Designing a minibinder against a DUF982 protein

The target is a DUF982 domain-containing protein from Antarcticirhabdus aurantiaca, and the sequence used here may be just one domain of it. The site is a mostly helical surface, where small and hydrophobic side chains lie among charged ones.

Here is the target: MGHSRFKKPVRVAVGLQAPRNIETPLQAYSFLTEHAGDYQTLPHRLARQACLGAIEGGFDAETARAAFVGFARRAGILAPEVDDVVAARAMQSHSGQPLS

And here is the starting binder, a minibinder of 94 residues: HKKKKDKDLDEVILFFLEILDFFKEHPKDPEAIKNFLEDFEKIIKEDPDEDDEEVKELLDMLDDLRHDLGKNPKDVIEFYERRAERLVRRRRAR

All the structures and binding outcomes we discuss are computed, and none is a laboratory measurement.

The binder presents its first two helices to the target. From the first, F15 lies against the target's P43, L46, A67, G70 and R74. From the second, F36 reaches the target's L46 and F59. In each round a script alters the working design, meaning the best so far, and we compare the variant with it. Substitutions are always in the binder.

Round one is F22->L + I43->Q. F22, in the first helix, rests on the target's E62, T63 and A66, while I43, in the second, rests on its R45 and L46. The predicted outcome is a loss of affinity. The model cannot place this variant reliably, so we have no new contacts to read. Both changes give up hydrophobic surface, but we cannot divide the blame. The starting binder remains the working design.

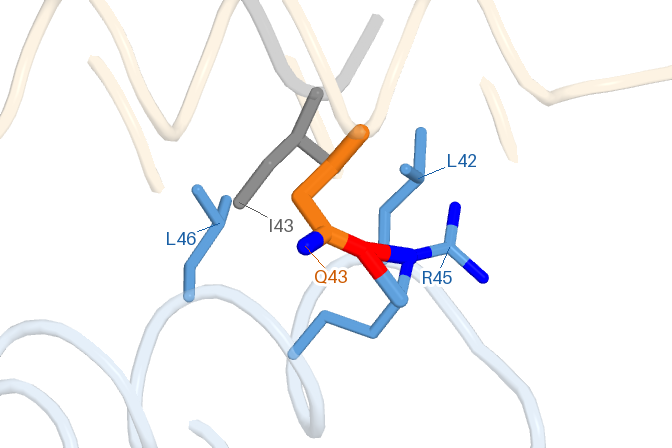
I43->Q beside the target's L42, R45 and L46, with the old side chain in gray, the new one in orange and target residues in blue. Only one of the repeated predictions is pictured each time, with dashes for its possible hydrogen bonds; the text follows the consensus of the predictions, so the two can differ.

Round two is P48->L, at a loop proline with no lasting contact with the target. In terms of predicted binding, this makes the binder far superior to the working design. The leucine settles on the target's L42. Elsewhere, binder residues E11, I19 and A32 pick up the target's P43, A67 and F59 respectively, while F15 leaves R74. Leucine probably covers a hydrophobic spot that proline could not reach, and removing proline may also let the loop adjust. We carry L48 forward.

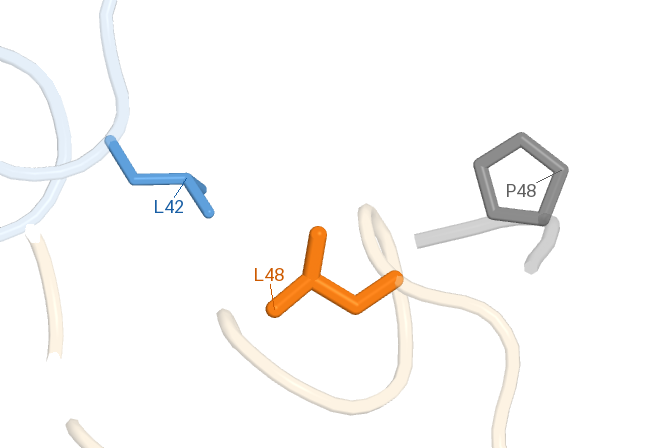
P48->L and the target's L42, with the old binder laid onto the new pose.

Round three is E18->D, in the first helix, where the glutamate forms a salt bridge with the target's R73. Bearing this substitution, the binder is predicted to bind less strongly. The aspartate pairs with both R73 and R74, but other contacts go, including binder E11 on target P43 and the hydrogen bond from binder N35 to the target's G58 backbone. In this setting, the shorter acid may reach the arginines at the expense of the fit elsewhere. We keep E18.

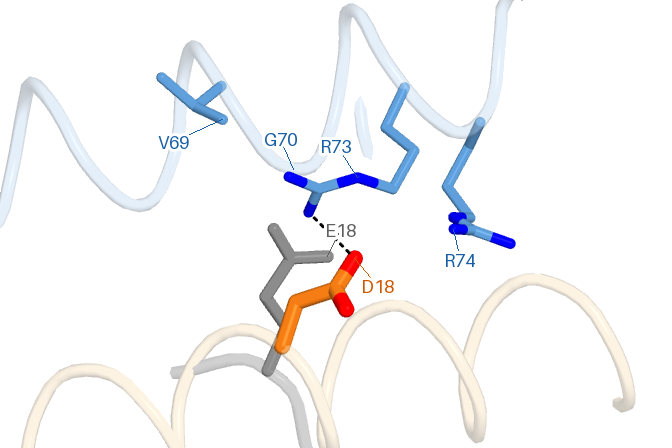
E18->D with the target's V69, G70, R73 and R74.

Round four is I43->N. In the working design, this isoleucine lies against the target's R45, L46 and Q49. The binder bearing I43->N falls far short of the working design in the prediction. Asparagine keeps touching that patch, adds L42, and hydrogen bonds to R45 and Q49, but the binder's K28 loses its salt bridge with the target's D60. The new hydrogen bonds probably do not repay the cost of taking a polar amide out of water and setting it against L46. I43 stays.

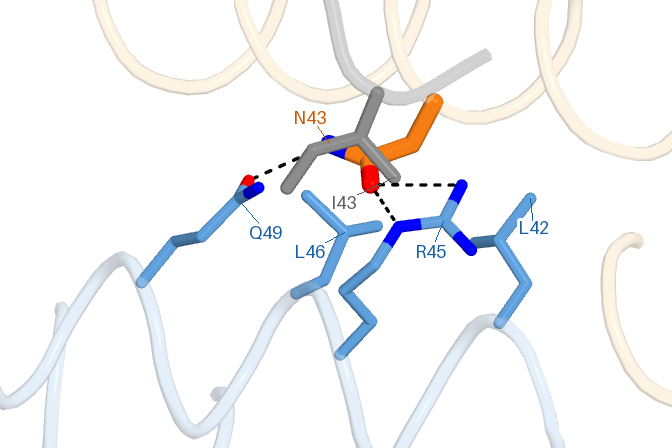
I43->N with the target's L42, R45, L46 and Q49.

Round five is V12->A + F22->Y, both in the first helix. V12 touches the target's L42 and L46, and F22 spans its E62, T63 and A66. In the models, the pair appears to compromise binding severely. Alanine only grazes L42, and tyrosine retains only A66. A smaller side chain at one position and an added hydroxyl at the other could each spoil the packing, and we cannot tell which matters more. Neither is kept.

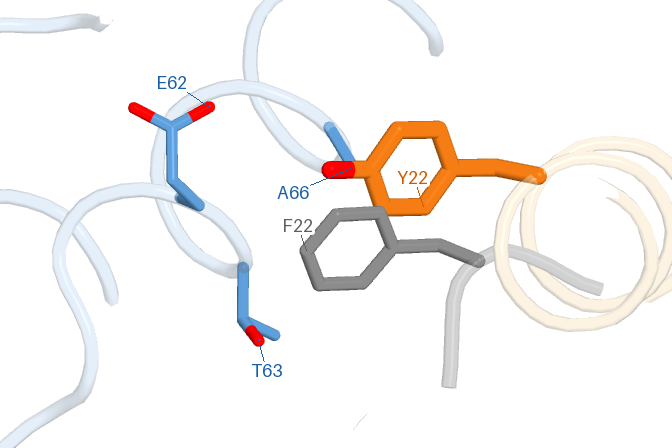
F22->Y with the target's E62, T63 and A66.

Round six is F22->I, which changes the ring over the target's E62, T63 and A66 by itself. Should the binder carry it, its affinity is expected to fall sharply. Isoleucine leaves all of those residues and just brushes G70, and the neighbouring link from binder K28 to target D60 breaks. Being hydrophobic is apparently not enough here, as a short, branched side chain seems unable to cover what the flat ring covers. We keep F22.

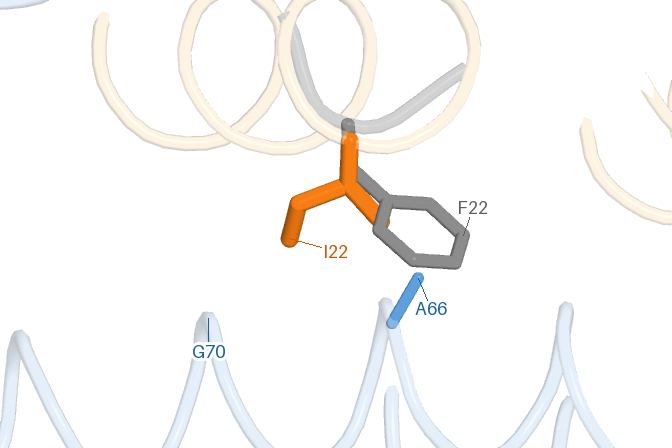
F22->I with the target's A66 and G70, the old binder laid onto the new pose.

Round seven is F40->I, in the second helix, where phenylalanine sits on the target's L46. The predicted outcome is a large loss of affinity. Isoleucine still touches L46, yet binder residues K28, A32 and N35 lose contacts along the target's loop from G58 to D60. Perhaps the ring's bulk helps hold the second helix in position, though the local contact alone does not explain the drop. F40 stays.

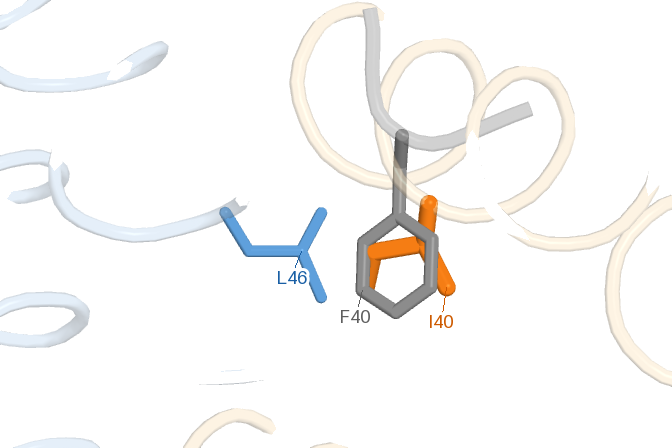
F40->I beside the target's L46.

Round eight is I43->L, replacing the isoleucine on the target's R45, L46 and Q49 with its isomer. For binding the target, this presumably makes the binder inferior to the working design. Leucine keeps those partners and adds L42, but binder A32 leaves target F59, and N35 loses its bond to the G58 backbone. The penalty is milder than with asparagine, suggesting that hydrophobic character matters here and that shape matters too. We keep isoleucine.

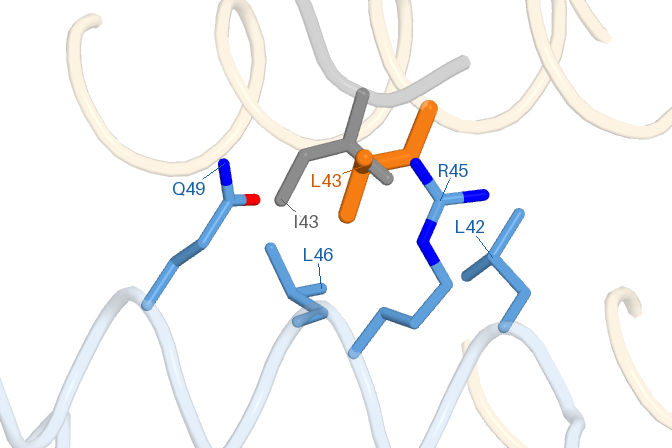
I43->L with the target's L42, R45, L46 and Q49.

Round nine is E11->S + F40->Y. E11, in the first helix, touches the target's P43 and forms a salt bridge with its R74, while F40 rests on its L46. With these substitutions, the binder is predicted to bind much less strongly. No dependable bound structure emerges. A hydroxyl in the hydrophobic packing near L46 could be costly, but this round cannot separate that from the change at position 11. The variant is dropped.

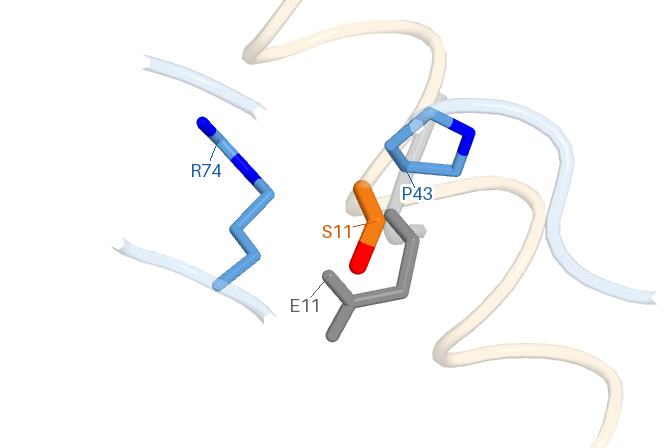
E11->S with the target's P43 and R74.

Round ten is F22->L alone, again at the ring lying on the target's E62, T63 and A66. The binder bearing it underperforms the working design by a wide predicted margin. Leucine touches A66 and V69 but gives up E62 and T63, and binder K28 comes away from target D60. As with isoleucine, an aliphatic side chain seems a poor match for this shallow stretch of helix. F22 stays.

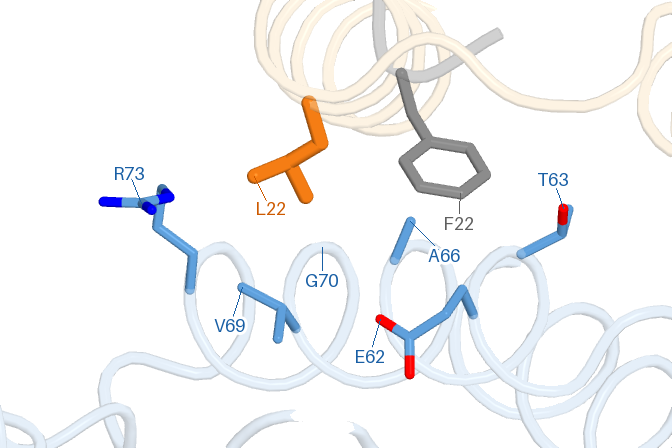
F22->L with the target's E62, T63, A66, V69, G70 and R73.

Round eleven is K28->Q. This lysine, in the loop between the binder's first two helices, lies against the target's D60 and forms a salt bridge with it. By the computation, the substitution appears to weaken binding greatly. Glutamine still touches D60 and gains a hydrogen bond to T63, but it has no charge. With no other contacts changing, the lost attraction to D60 is the likely cause. We keep K28.

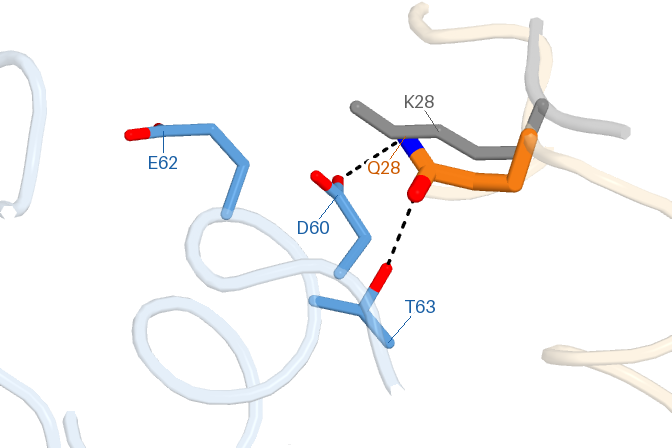
K28->Q with the target's D60, E62 and T63.

Round twelve is E18->M, at the glutamate paired with the target's R73. Should the binder carry methionine here, its predicted affinity drops steeply. The model settles on no trustworthy arrangement of the two proteins. Since methionine offers similar length without the charge, we can infer that this arginine-bearing edge of the site prefers an acid. The substitution is discarded.

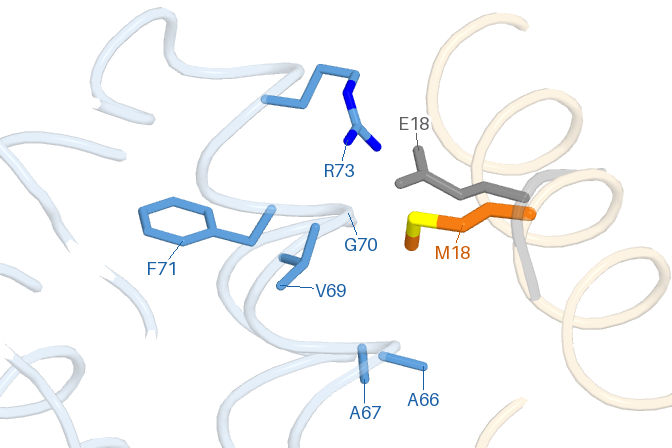
E18->M with the target's A66, A67, V69, G70, F71 and R73, the variant laid onto the earlier design's pose.

Round thirteen is N35->E, in the second helix, where asparagine hydrogen bonds to the backbone of the target's G58. The predicted outcome is a large loss of affinity. Glutamate only skims the target's F59 and D60, and binder A32 loses F59. The acid cannot donate a hydrogen bond as the amide can, and it probably repels D60 as well. N35 stays.

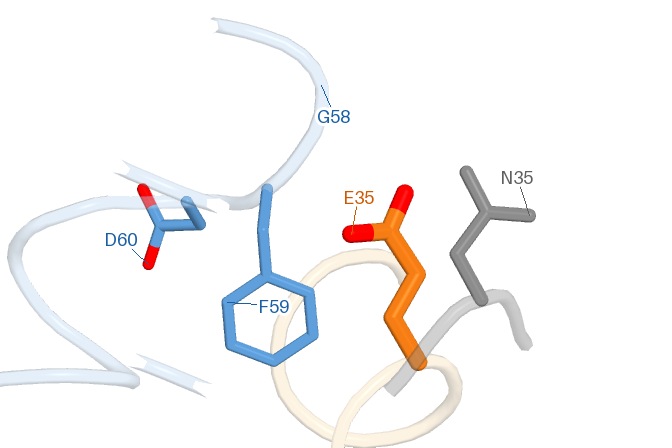
N35->E with the target's G58, F59 and D60.

Round fourteen is N35->A + I43->N, changing both the residue bonded to the target's G58 backbone and the one on its R45, L46 and Q49. In predicted binding, the pair leaves the binder inferior to the working design. Alanine hardly reaches F59, asparagine again hydrogen bonds to R45 and Q49, and the K28 salt bridge to target D60 again disappears. The loss is smaller than with I43->N alone, so alanine may soften it, though the contacts do not show how. Neither is kept.

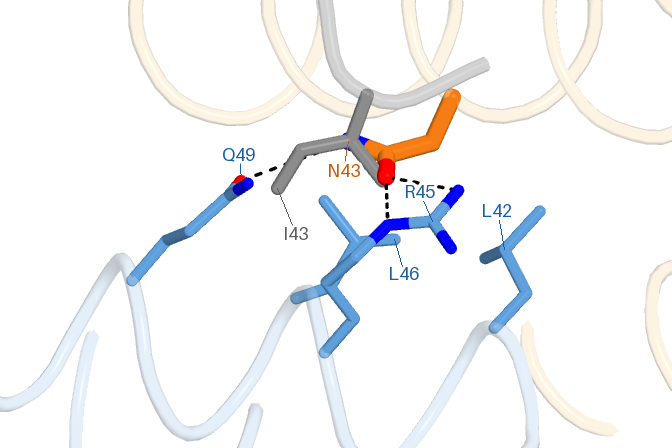
I43->N, from the paired variant, with the target's L42, R45, L46 and Q49.

Round fifteen is A32->Y, early in the second helix, where alanine touches the target's F59. Bearing this substitution, the binder is predicted to bind more strongly. Tyrosine lies against F59 and T63 and hydrogen bonds to T63 and to both the side chain and backbone of D60. Some contacts go, including binder N35's bond to G58 and I19's contact with A66. Tyrosine likely makes up for them because this spot offers a hydrophobic surface for its ring and polar partners for its hydroxyl. Y32 joins L48 in the working design.

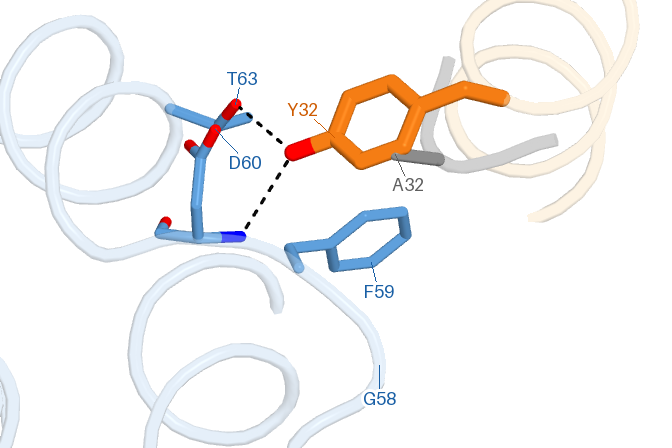
A32->Y with the target's G58, F59, D60 and T63.

Round sixteen is E41->K, at a second-helix glutamate that makes no consistent contact with the target. The binder bearing it underperforms the working design in the prediction. Lysine makes no consistent contact either, so the contacts offer no explanation. Reversing the charge might disturb the binder's own helix or its longer-range attraction to the target. We keep E41.

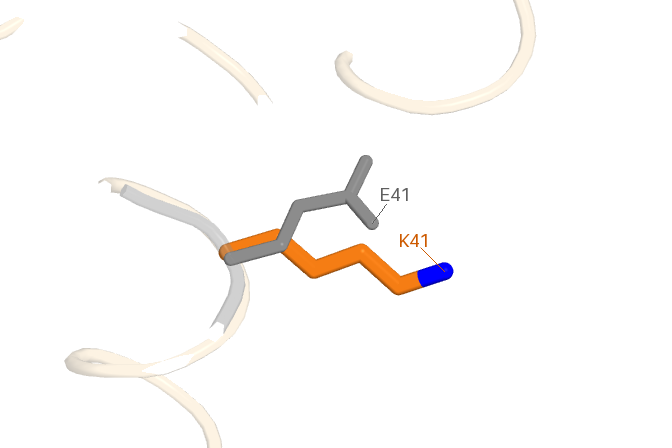
E41->K, with no target residue near enough to be drawn.

Round seventeen is E11->S + E18->D. E11 touches the target's P43 and pairs with its R74, while E18 touches and pairs with its R73. In the models, the combination appears to boost binding. Serine keeps P43 and gives up the salt bridge. Aspartate rests on G70 and pairs with both arginines, and binder I19 regains target A66. Remember that E18->D alone was unfavorable in round three. Removing E11 may leave R74 free for D18, but Y32 has also arrived since then, so we cannot credit either substitution separately. Both are carried forward.

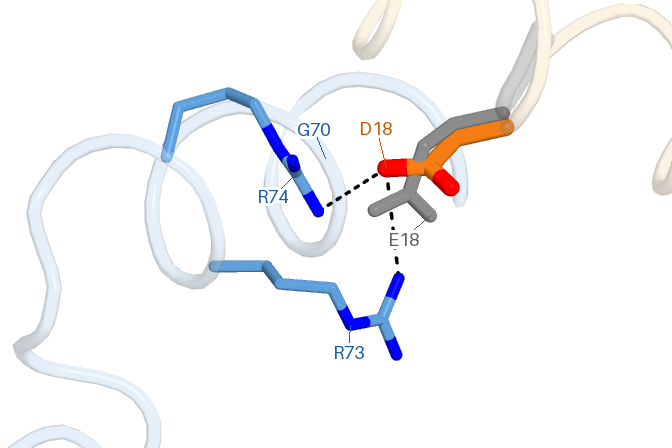
E18->D with the target's G70, R73 and R74.

Round eighteen is L14->G + F22->H, both in the first helix. L14 lies against the target's R74, and F22 covers its E62, T63 and A66. Should the binder carry this pair, its affinity is expected to fall. Glycine makes a backbone hydrogen bond to R74, histidine keeps all of phenylalanine's partners, and binder F15 loses target F71. Glycine removes packing and tends to loosen helices, while histidine is more polar than phenylalanine, so either could be responsible. Neither is kept.

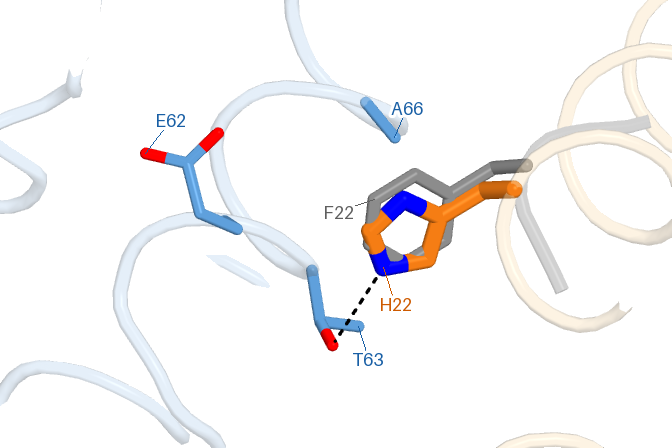
F22->H with the target's E62, T63 and A66.

The best design overall is therefore the one from round seventeen. It carries E11->S + E18->D + A32->Y + P48->L, has a confidently modelled interface, and is predicted to bind far more strongly than the starting binder.

Here is its sequence: HKKKKDKDLDSVILFFLDILDFFKEHPKDPEYIKNFLEDFEKIIKEDLDEDDEEVKELLDMLDDLRHDLGKNPKDVIEFYERRAERLVRRRRAR

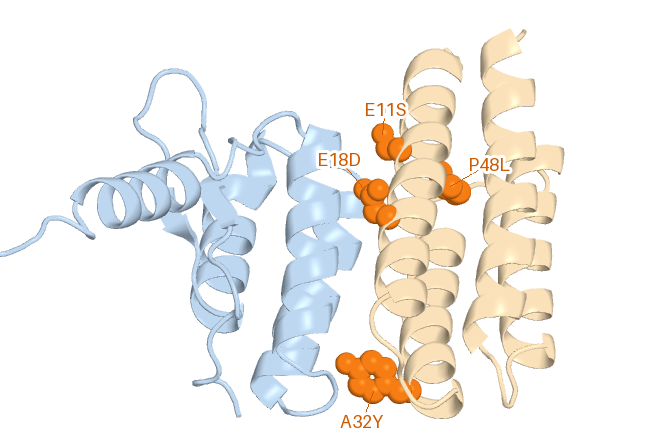
The whole final complex, with the target in pale blue, the binder in pale orange and the side chains that differ from the start as orange spheres.

So what does this target want from a binder? The predictions favor a hydrophobic centre, with phenylalanine at binder position 22 over the target's E62, T63 and A66, and phenylalanine at 40 and isoleucine at 43 against its L46. Binder residues F15, I19 and F36 also fill this centre, although they were never varied. At one end, the predictions favor leucine at 48 on the target's L42, which binder V12 also touches. At the other, they favor tyrosine at 32, combining packing on the target's F59 with hydrogen bonds to its D60 and T63.

Around that centre, the predictions favor complementary charge: lysine at 28 for the target's D60, and an acid at 18 for its R73 and R74, with aspartate preferred only in the design that also has S11 and Y32. The binder's E46 and D47, also untested, pair with the target's R45.

They disfavor trading the rings at 22 and 40 for the smaller aliphatic side chains tried, putting a polar amide at 43, neutralizing 18 or 28, placing an acid at 35 near the target's D60, and reversing the charge at 41. An added hydrogen bond or salt bridge is not enough by itself, since several variants gain one and are still predicted to bind more weakly.